Side-chain swaps in a minibinder against a NifX family protein

A tyrosine sits on a strand of the target, the Fe-Mo cluster-binding NifX family protein from Methanococcus, offering both an aromatic ring and a hydroxyl group. Around it lie a loop methionine, several aliphatic side chains and scattered acidic groups. A 90-residue helical minibinder faces this surface, mainly with its second helix. Every structure and binding effect here is computed, not measured.

Target sequence: MKVAVPMDMDTISDADSAKYFLIFKIEEKEVVDTKTLLTLEEMLKEKPNAVIINKREKFNGKMENYFCEKNDVDVCILEFIEGNLEKIE

Starting binder sequence: SIPETVEVIYEHIGTAKYLRRLAQEGGDLEEILLLLYMNLDQAKSVVRRNVHRARKRGVSEEEINKVFRAAEEYERVYEEVRGELLRALQ

Predicted starting complex, target first:
Amino acid sequence: MKVAVPMDMDTISDADSAKYFLIFKIEEKEVVDTKTLLTLEEMLKEKPNAVIINKREKFNGKMENYFCEKNDVDVCILEFIEGNLEKIE
Amino acid sequence: SIPETVEVIYEHIGTAKYLRRLAQEGGDLEEILLLLYMNLDQAKSVVRRNVHRARKRGVSEEEINKVFRAAEEYERVYEEVRGELLRALQ
């Protein structure tokens, strides 16, 4: 599965304020690859299954949105894999 | 391969050092810092992808440790450059 994370410098952001985007490829609860993309359009073309953002306001209705209150992307990805992130309804 | 992976990690080290030089020469510090963070993310991807593949092929942990040692050197250079950039931005 593919999970998108909008980024500003070294912290998670929302999609509107992002400077770039990471796409994490997850297989069997393990990150097996990461892509770095510069634009929202490029990120959407990757058709990620989920997005992790720093706000509880849903970014996109066509993918699952998850909230992570922490700034560290590696921590948020681990919590996502473990099923510990809040899903935004 | 492990030797190729180590070579790519050292290329990322070289990029971090180049970004430091650009900052010292009066480059746009915020843009350089952004590029440094993206370089870190790319280096992490190289390590994750190639260690995963190597383990699936049965490459020894001793051989894989060569990648981790290169990654440790990258982290040392990255932290040094990041610190210099953050201080310059104050």
């Amino acid at each position: 599965m593919k999970v998108a994370v909008p980024m500003d410098m070294d912290t998670i952001s929302d999609a509107d304020s992002a400077k770039y985007f990471l796409i994490f490829k997850i297989e069997e609860k393990e990150v097996v690859d990461t892509k770095t993309l510069l634009t929202l359009e490029e990120m959407l073309k990757e058709k990620p299954n989920a997005v992790i953002i720093n706000k509880r306001e849903k970014f996109n209705g066509k993918m699952e949105n998850y909230f992570c209150e922490k700034n560290d992307v590696d921590v948020c990805i681990l919590e996502f894999i473990e099923g510990n992130l809040e899903k935004i309804e | 391969s492990i030797p190729e992976t180590v070579e790519v990690i050292y290329e990322h080290i070289g990029t971090a050092k180049y970004l430091r030089r650009l900052a010292q020469e009066g480059g746009d510090l915020e843009e350089i810092l952004l590029l440094l963070y993206m370089n870190l993310d790319q280096a992490k991807s190289v390590v994750r992808r190639n260690v995963h593949r190597a383990r699936k092929r049965g490459v020894s942990e001793e051989e894989i440790n060569k990648v981790f040692r290169a990654a440790e050197e990258y982290e040392r250079v990255y932290e040094e450059v990041r610190g210099e950039l953050l201080r310059a931005l104050q």

Each variant makes one swap in the baseline, the best binder so far, and is compared with it.

The first variant swaps L to Y at position 34, where the binder's leucine rests against target M9, K19 and Y20. Keep or toss, binding-wise?

Prediction: Toss; binding worsens greatly. The tyrosine variant cannot be placed on the target with confidence, so its contacts are unknown. The larger ring may not fit the space that leucine fills.

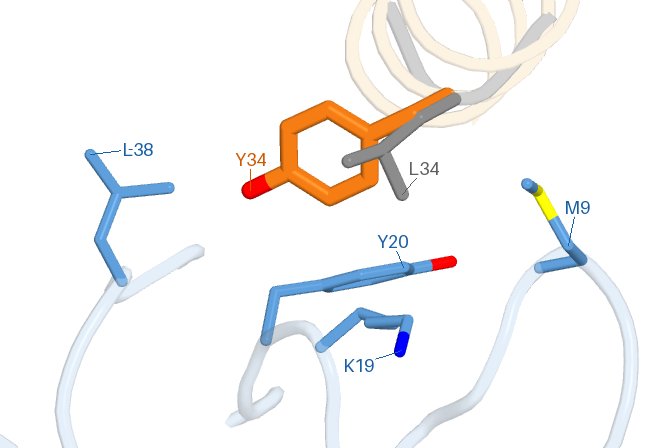
L to Y at position 34, overlaid on the baseline's pose, with the old side chain gray, the new one orange, and target M9, K19, Y20 and L38 blue. Throughout, dashed lines are the polar contacts of just the one model drawn; the description keeps to bonds found in a majority of the models.

Binder M38 lies against target Y20, T36 and L38. Is binding up, down or flat after M to I at position 38?

Prediction: Up, and this variant becomes the baseline. Isoleucine stays against target Y20 and T36 but gives up L38. Being less flexible than methionine, it may lose less freedom on settling against the strands.

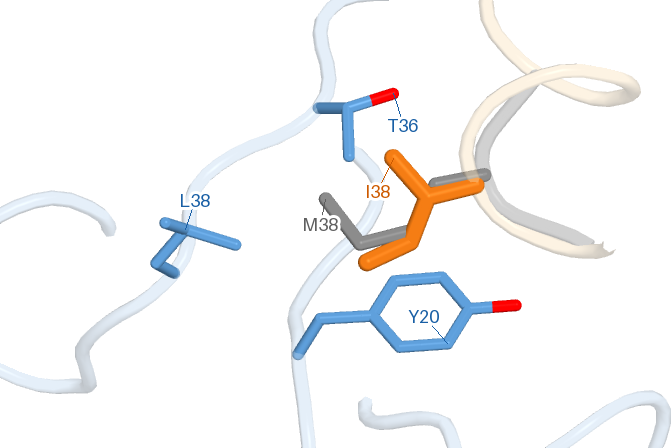
M to I at position 38, beside target Y20, T36 and L38.

Binder R48 touches target V31, hydrogen bonds to T34 and forms a salt bridge with D74. How does R to A at position 48 affect affinity?

Prediction: Affinity decreases sharply, so arginine stays. Alanine only grazes target V31 and has no polar group to offer T34 or D74. Losing both reach and polar contacts probably accounts for the drop.

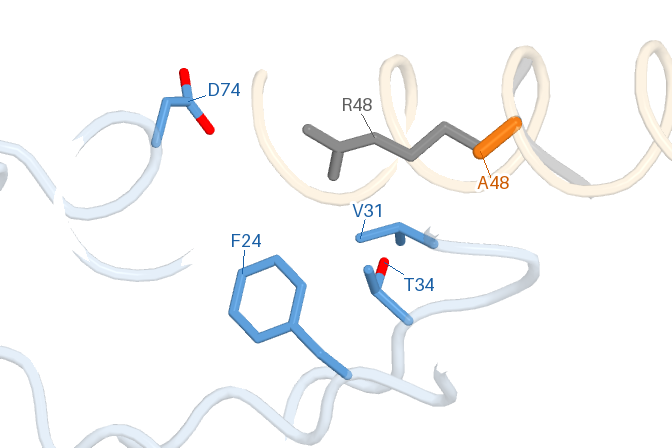
R to A at position 48, with target F24, V31, T34 and D74.

Binder L40 belongs to the second helix but has no lasting contact with the target. Is L to N at position 40 one to keep or toss?

Prediction: Either. Binding is essentially unaffected, and the baseline retains leucine. Asparagine does not engage the target either, which likely explains why so different a side chain is tolerated.

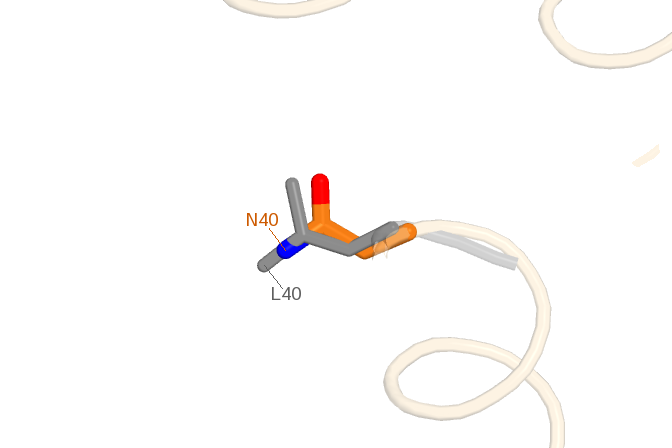
L to N at position 40, with no target residue near enough to be drawn.

A swap of R to H at position 48 replaces the arginine that reaches target V31, T34 and D74. Does binding go up, go down or stay flat?

Prediction: Down, and the baseline stands. Histidine still leans on target V31, but the hydrogen bond and salt bridge are gone. Its short, rigid side chain seems unable to bring a polar group to a partner.

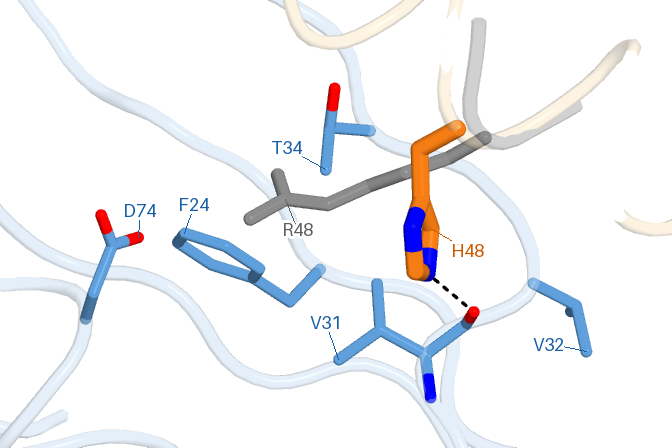
R to H at position 48, with target F24, V31, V32, T34 and D74.

The baseline's I38 sits against target Y20 and T36. What does I to V at position 38 do to affinity?

Prediction: Affinity decreases, so isoleucine is retained. Valine meets the same target residues, so a change of partners is not the explanation. With one carbon fewer, it probably fills the space less snugly.

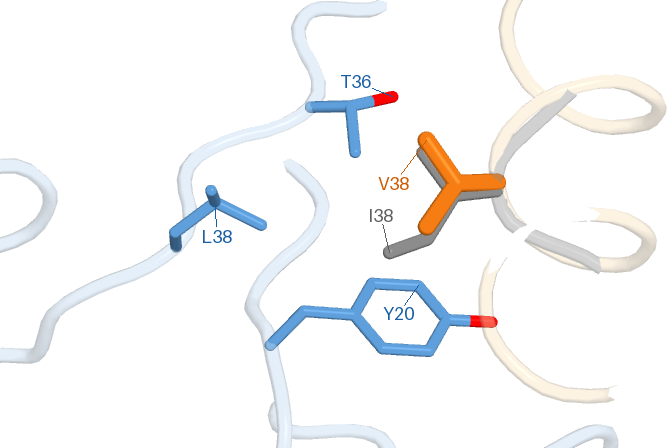
I to V at position 38, beside target Y20, T36 and L38.

Binder E30 only brushes target M9. For binding, should E to Q at position 30 be kept or tossed?

Prediction: Either. Binding hardly changes, and glutamate stays. Glutamine brushes target M9 just as lightly, while elsewhere binder H52 gains a hydrogen bond to the target's own E30. The negative charge at binder position 30 appears to matter little.

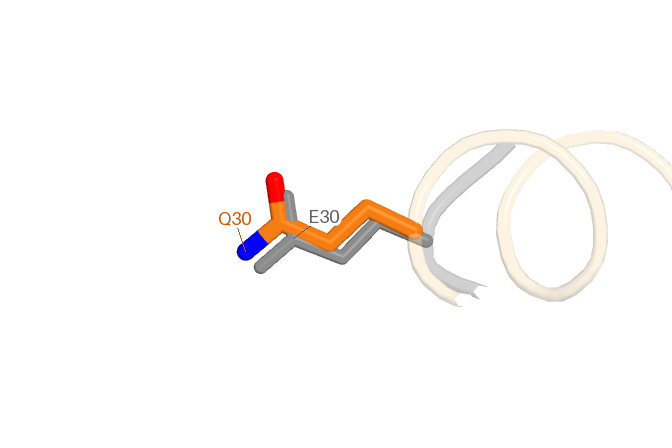
E to Q at position 30, with no target residue within drawing distance.

The same binder glutamate, in glancing contact with target M9, now undergoes E to G at position 30. Is binding up, down or flat?

Prediction: Down, so the swap is dropped. The faint contact with target M9 persists and does not explain the result. Glycine makes a backbone more flexible and may destabilize the helix here, whereas glutamate and glutamine both suit helices.

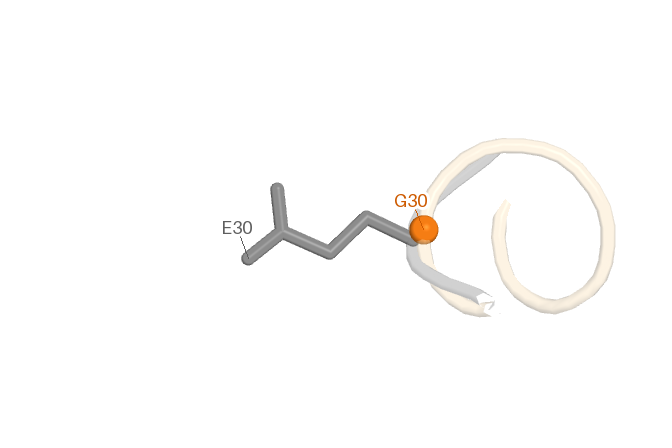
E to G at position 30, with no target residue close enough to appear.

The ring of binder Y37 lies on the target loop at M9 and D10. What is the effect on affinity of Y to K at position 37?

Prediction: Affinity decreases steeply, and tyrosine stays. Lysine touches target M9, D10 and Y20 and hydrogen bonds to Y20 and the M9 backbone, while binder R48 gains packing against target T34. These additions apparently cannot replace a broad ring, perhaps because partly burying a charge is costly.

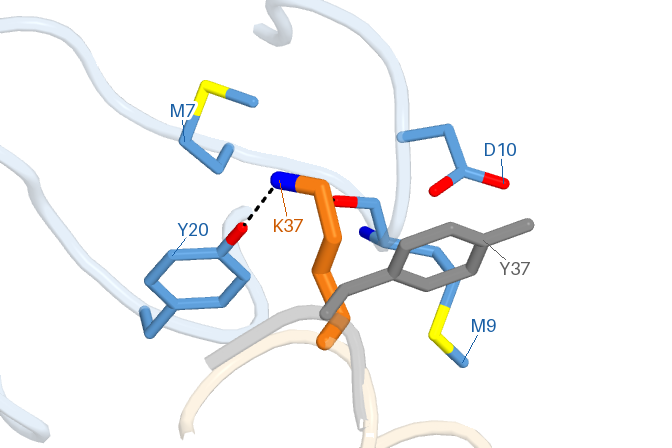
Y to K at position 37, with target M7, M9, D10 and Y20.

Binder S45 sits against target T34 and hydrogen bonds to its backbone and to target D33. Keep or toss S to G at position 45?

Prediction: Keep; binding improves greatly, giving a new baseline. Glycine only skims target D33 and T34, while binder Q42 comes to rest on target T36. Removing the side chain may let the helix settle better against the strand, outweighing both the lost hydrogen bonds and glycine's usual cost in a helix.

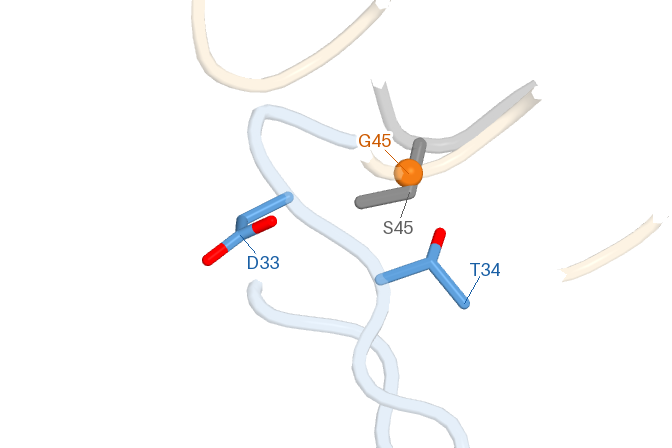
S to G at position 45, opposite target D33 and T34.

Binder L34 is nestled among target M9, K19 and Y20. Up, down or flat: where does binding go after L to W at position 34?

Prediction: Far down, so leucine remains. Tryptophan touches target M9 and Y20 but not K19, and binder L33 loses its contact with target M9. As with tyrosine, a bulky ring probably crowds a spot better suited to leucine.

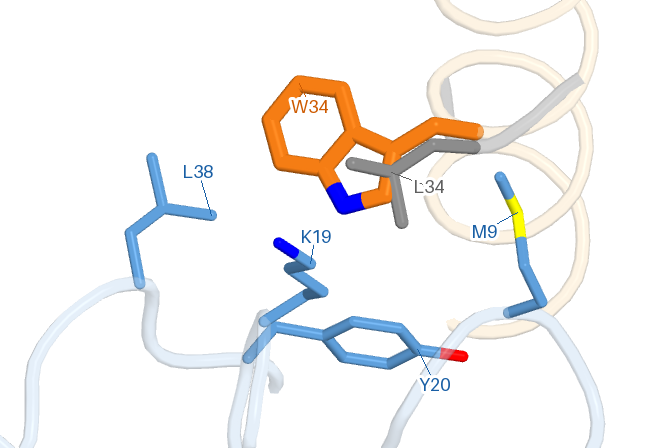
L to W at position 34, with target M9, K19, Y20 and L38.

Binder D41 hydrogen bonds to target Y20 and touches L22. How does affinity respond to D to H at position 41?

Prediction: Affinity increases, and the swap joins the baseline. Histidine gives up the hydrogen bond and lies against both target Y20 and L22. A ring likely suits this largely nonpolar patch better than a carboxylate, which is hard to strip of water.

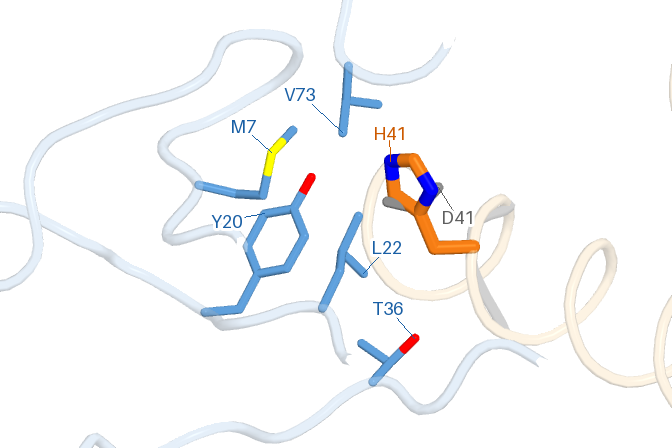
D to H at position 41, with target M7, Y20, L22, T36 and V73.

Swapping Y to F at position 37 removes the hydroxyl from the binder ring that covers target M9 and D10. Keep it or toss it?

Prediction: Either. Binding is about the same, and the baseline retains tyrosine. Phenylalanine covers the same loop residues. Taken with the lysine variant, this suggests that the ring does the work and the hydroxyl is optional.

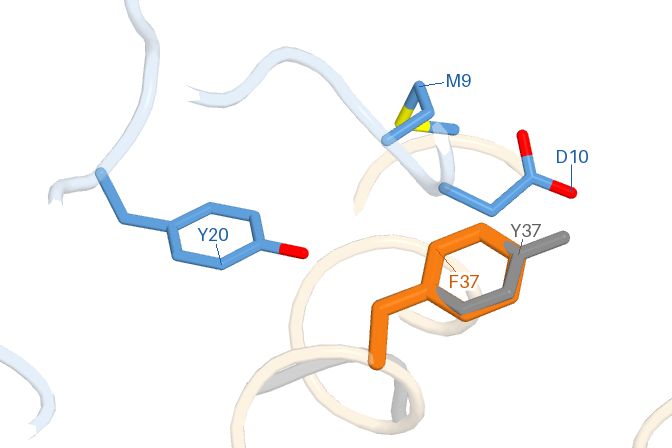
Y to F at position 37, beside target M9, D10 and Y20.

Binder H52 rests on target V32. Is binding up, down or flat with H to R at position 52?

Prediction: Down, so histidine stays. Arginine holds the contact with target V32 and adds a salt bridge to E27, so the contacts do not explain the loss. Pinning down a long, flexible side chain may cost more than the charge pair returns.

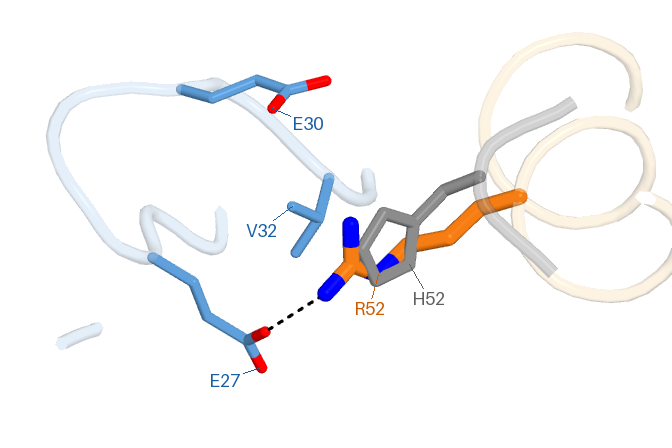
H to R at position 52, with target E27, E30 and V32.

A swap of H to A at position 52 trims the binder side chain on target V32 to a methyl group. What happens to affinity?

Prediction: There is no discernible effect, and the baseline is unchanged. Alanine still reaches target V32, and binder K56 gains a salt bridge with target E27. A small side chain may be enough here, or the new pairing may offset the missing ring.

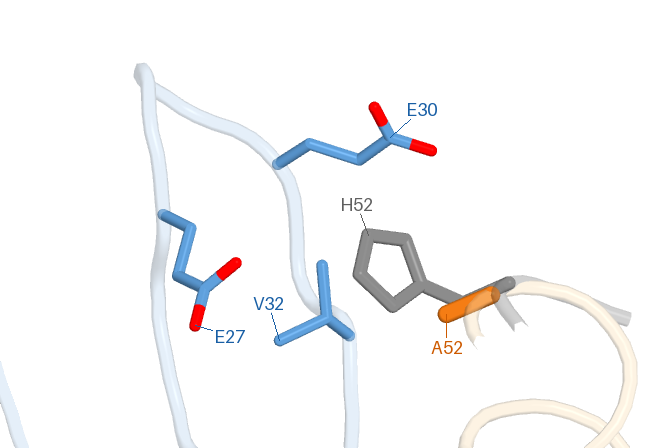
H to A at position 52, with target E27, E30 and V32.

In the current baseline, R48 still touches target V31, hydrogen bonds to T34 and pairs with D74. Is R to Q at position 48 a keep or a toss?

Prediction: Either. Binding is roughly level, and arginine stays. Glutamine loses target V31 and D74 but lies against D33 and hydrogen bonds to the side chain and backbone of T34. Binder R49 gains a backbone-to-backbone hydrogen bond with target V32, while binder Q42 loses contact with target T36. Arginine and glutamine both bond to T34, unlike alanine and histidine in an earlier baseline, so that bond may matter more than the charge.

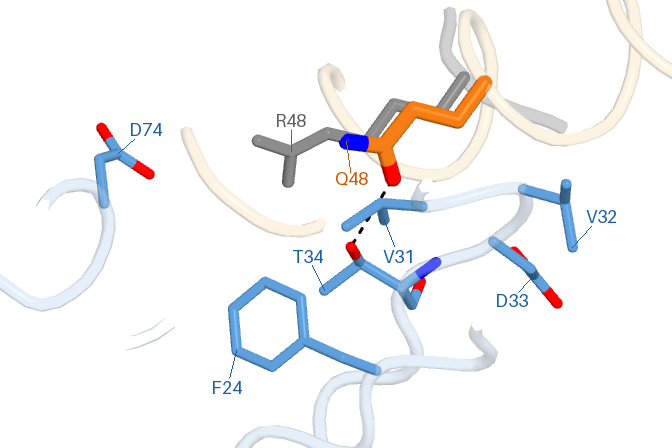
R to Q at position 48, with target F24, V31, V32, D33, T34 and D74.

The best design overall carries M to I at position 38, D to H at position 41 and S to G at position 45. It is predicted to bind far better than the start, and its interface is modelled with confidence.

Final binder sequence: SIPETVEVIYEHIGTAKYLRRLAQEGGDLEEILLLLYINLHQAKGVVRRNVHRARKRGVSEEEINKVFRAAEEYERVYEEVRGELLRALQ

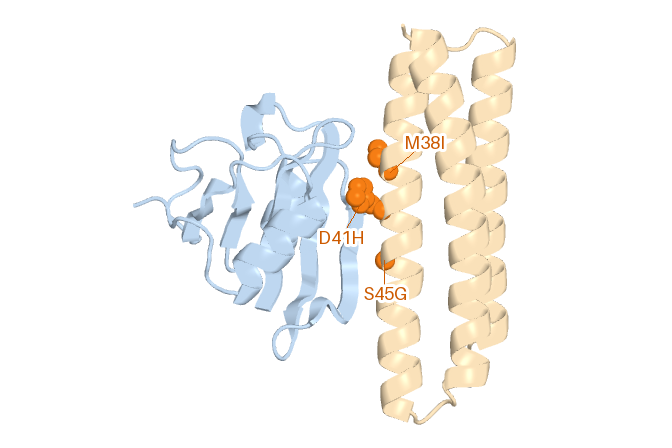
The whole final complex, with the target pale blue, the binder pale orange and the side chains that differ from the start as orange spheres.

Against this target, the predictions favor a helix that fits closely over M9, Y20 and the neighbouring strands. On the binder, that means leucine at 34 rather than a large aromatic, tyrosine or phenylalanine at 37 rather than lysine, isoleucine at 38 over methionine or valine, and histidine at 41 over aspartate. Opposite target D33 and T34, they favor glycine at 45 and a long polar side chain at 48, arginine or glutamine, that can hydrogen bond to T34.

Binder K44, R49 and R82 form modelled salt bridges with target D74, D33 and D10, respectively, though no variant tests them. Asparagine at 40, glutamine at 30 and alanine at 52 are tolerated. The predictions discourage glycine at 30, alanine or histidine at 48, and arginine at 52. Across the site, they appear to reward a good fit more reliably than an added hydrogen bond or salt bridge.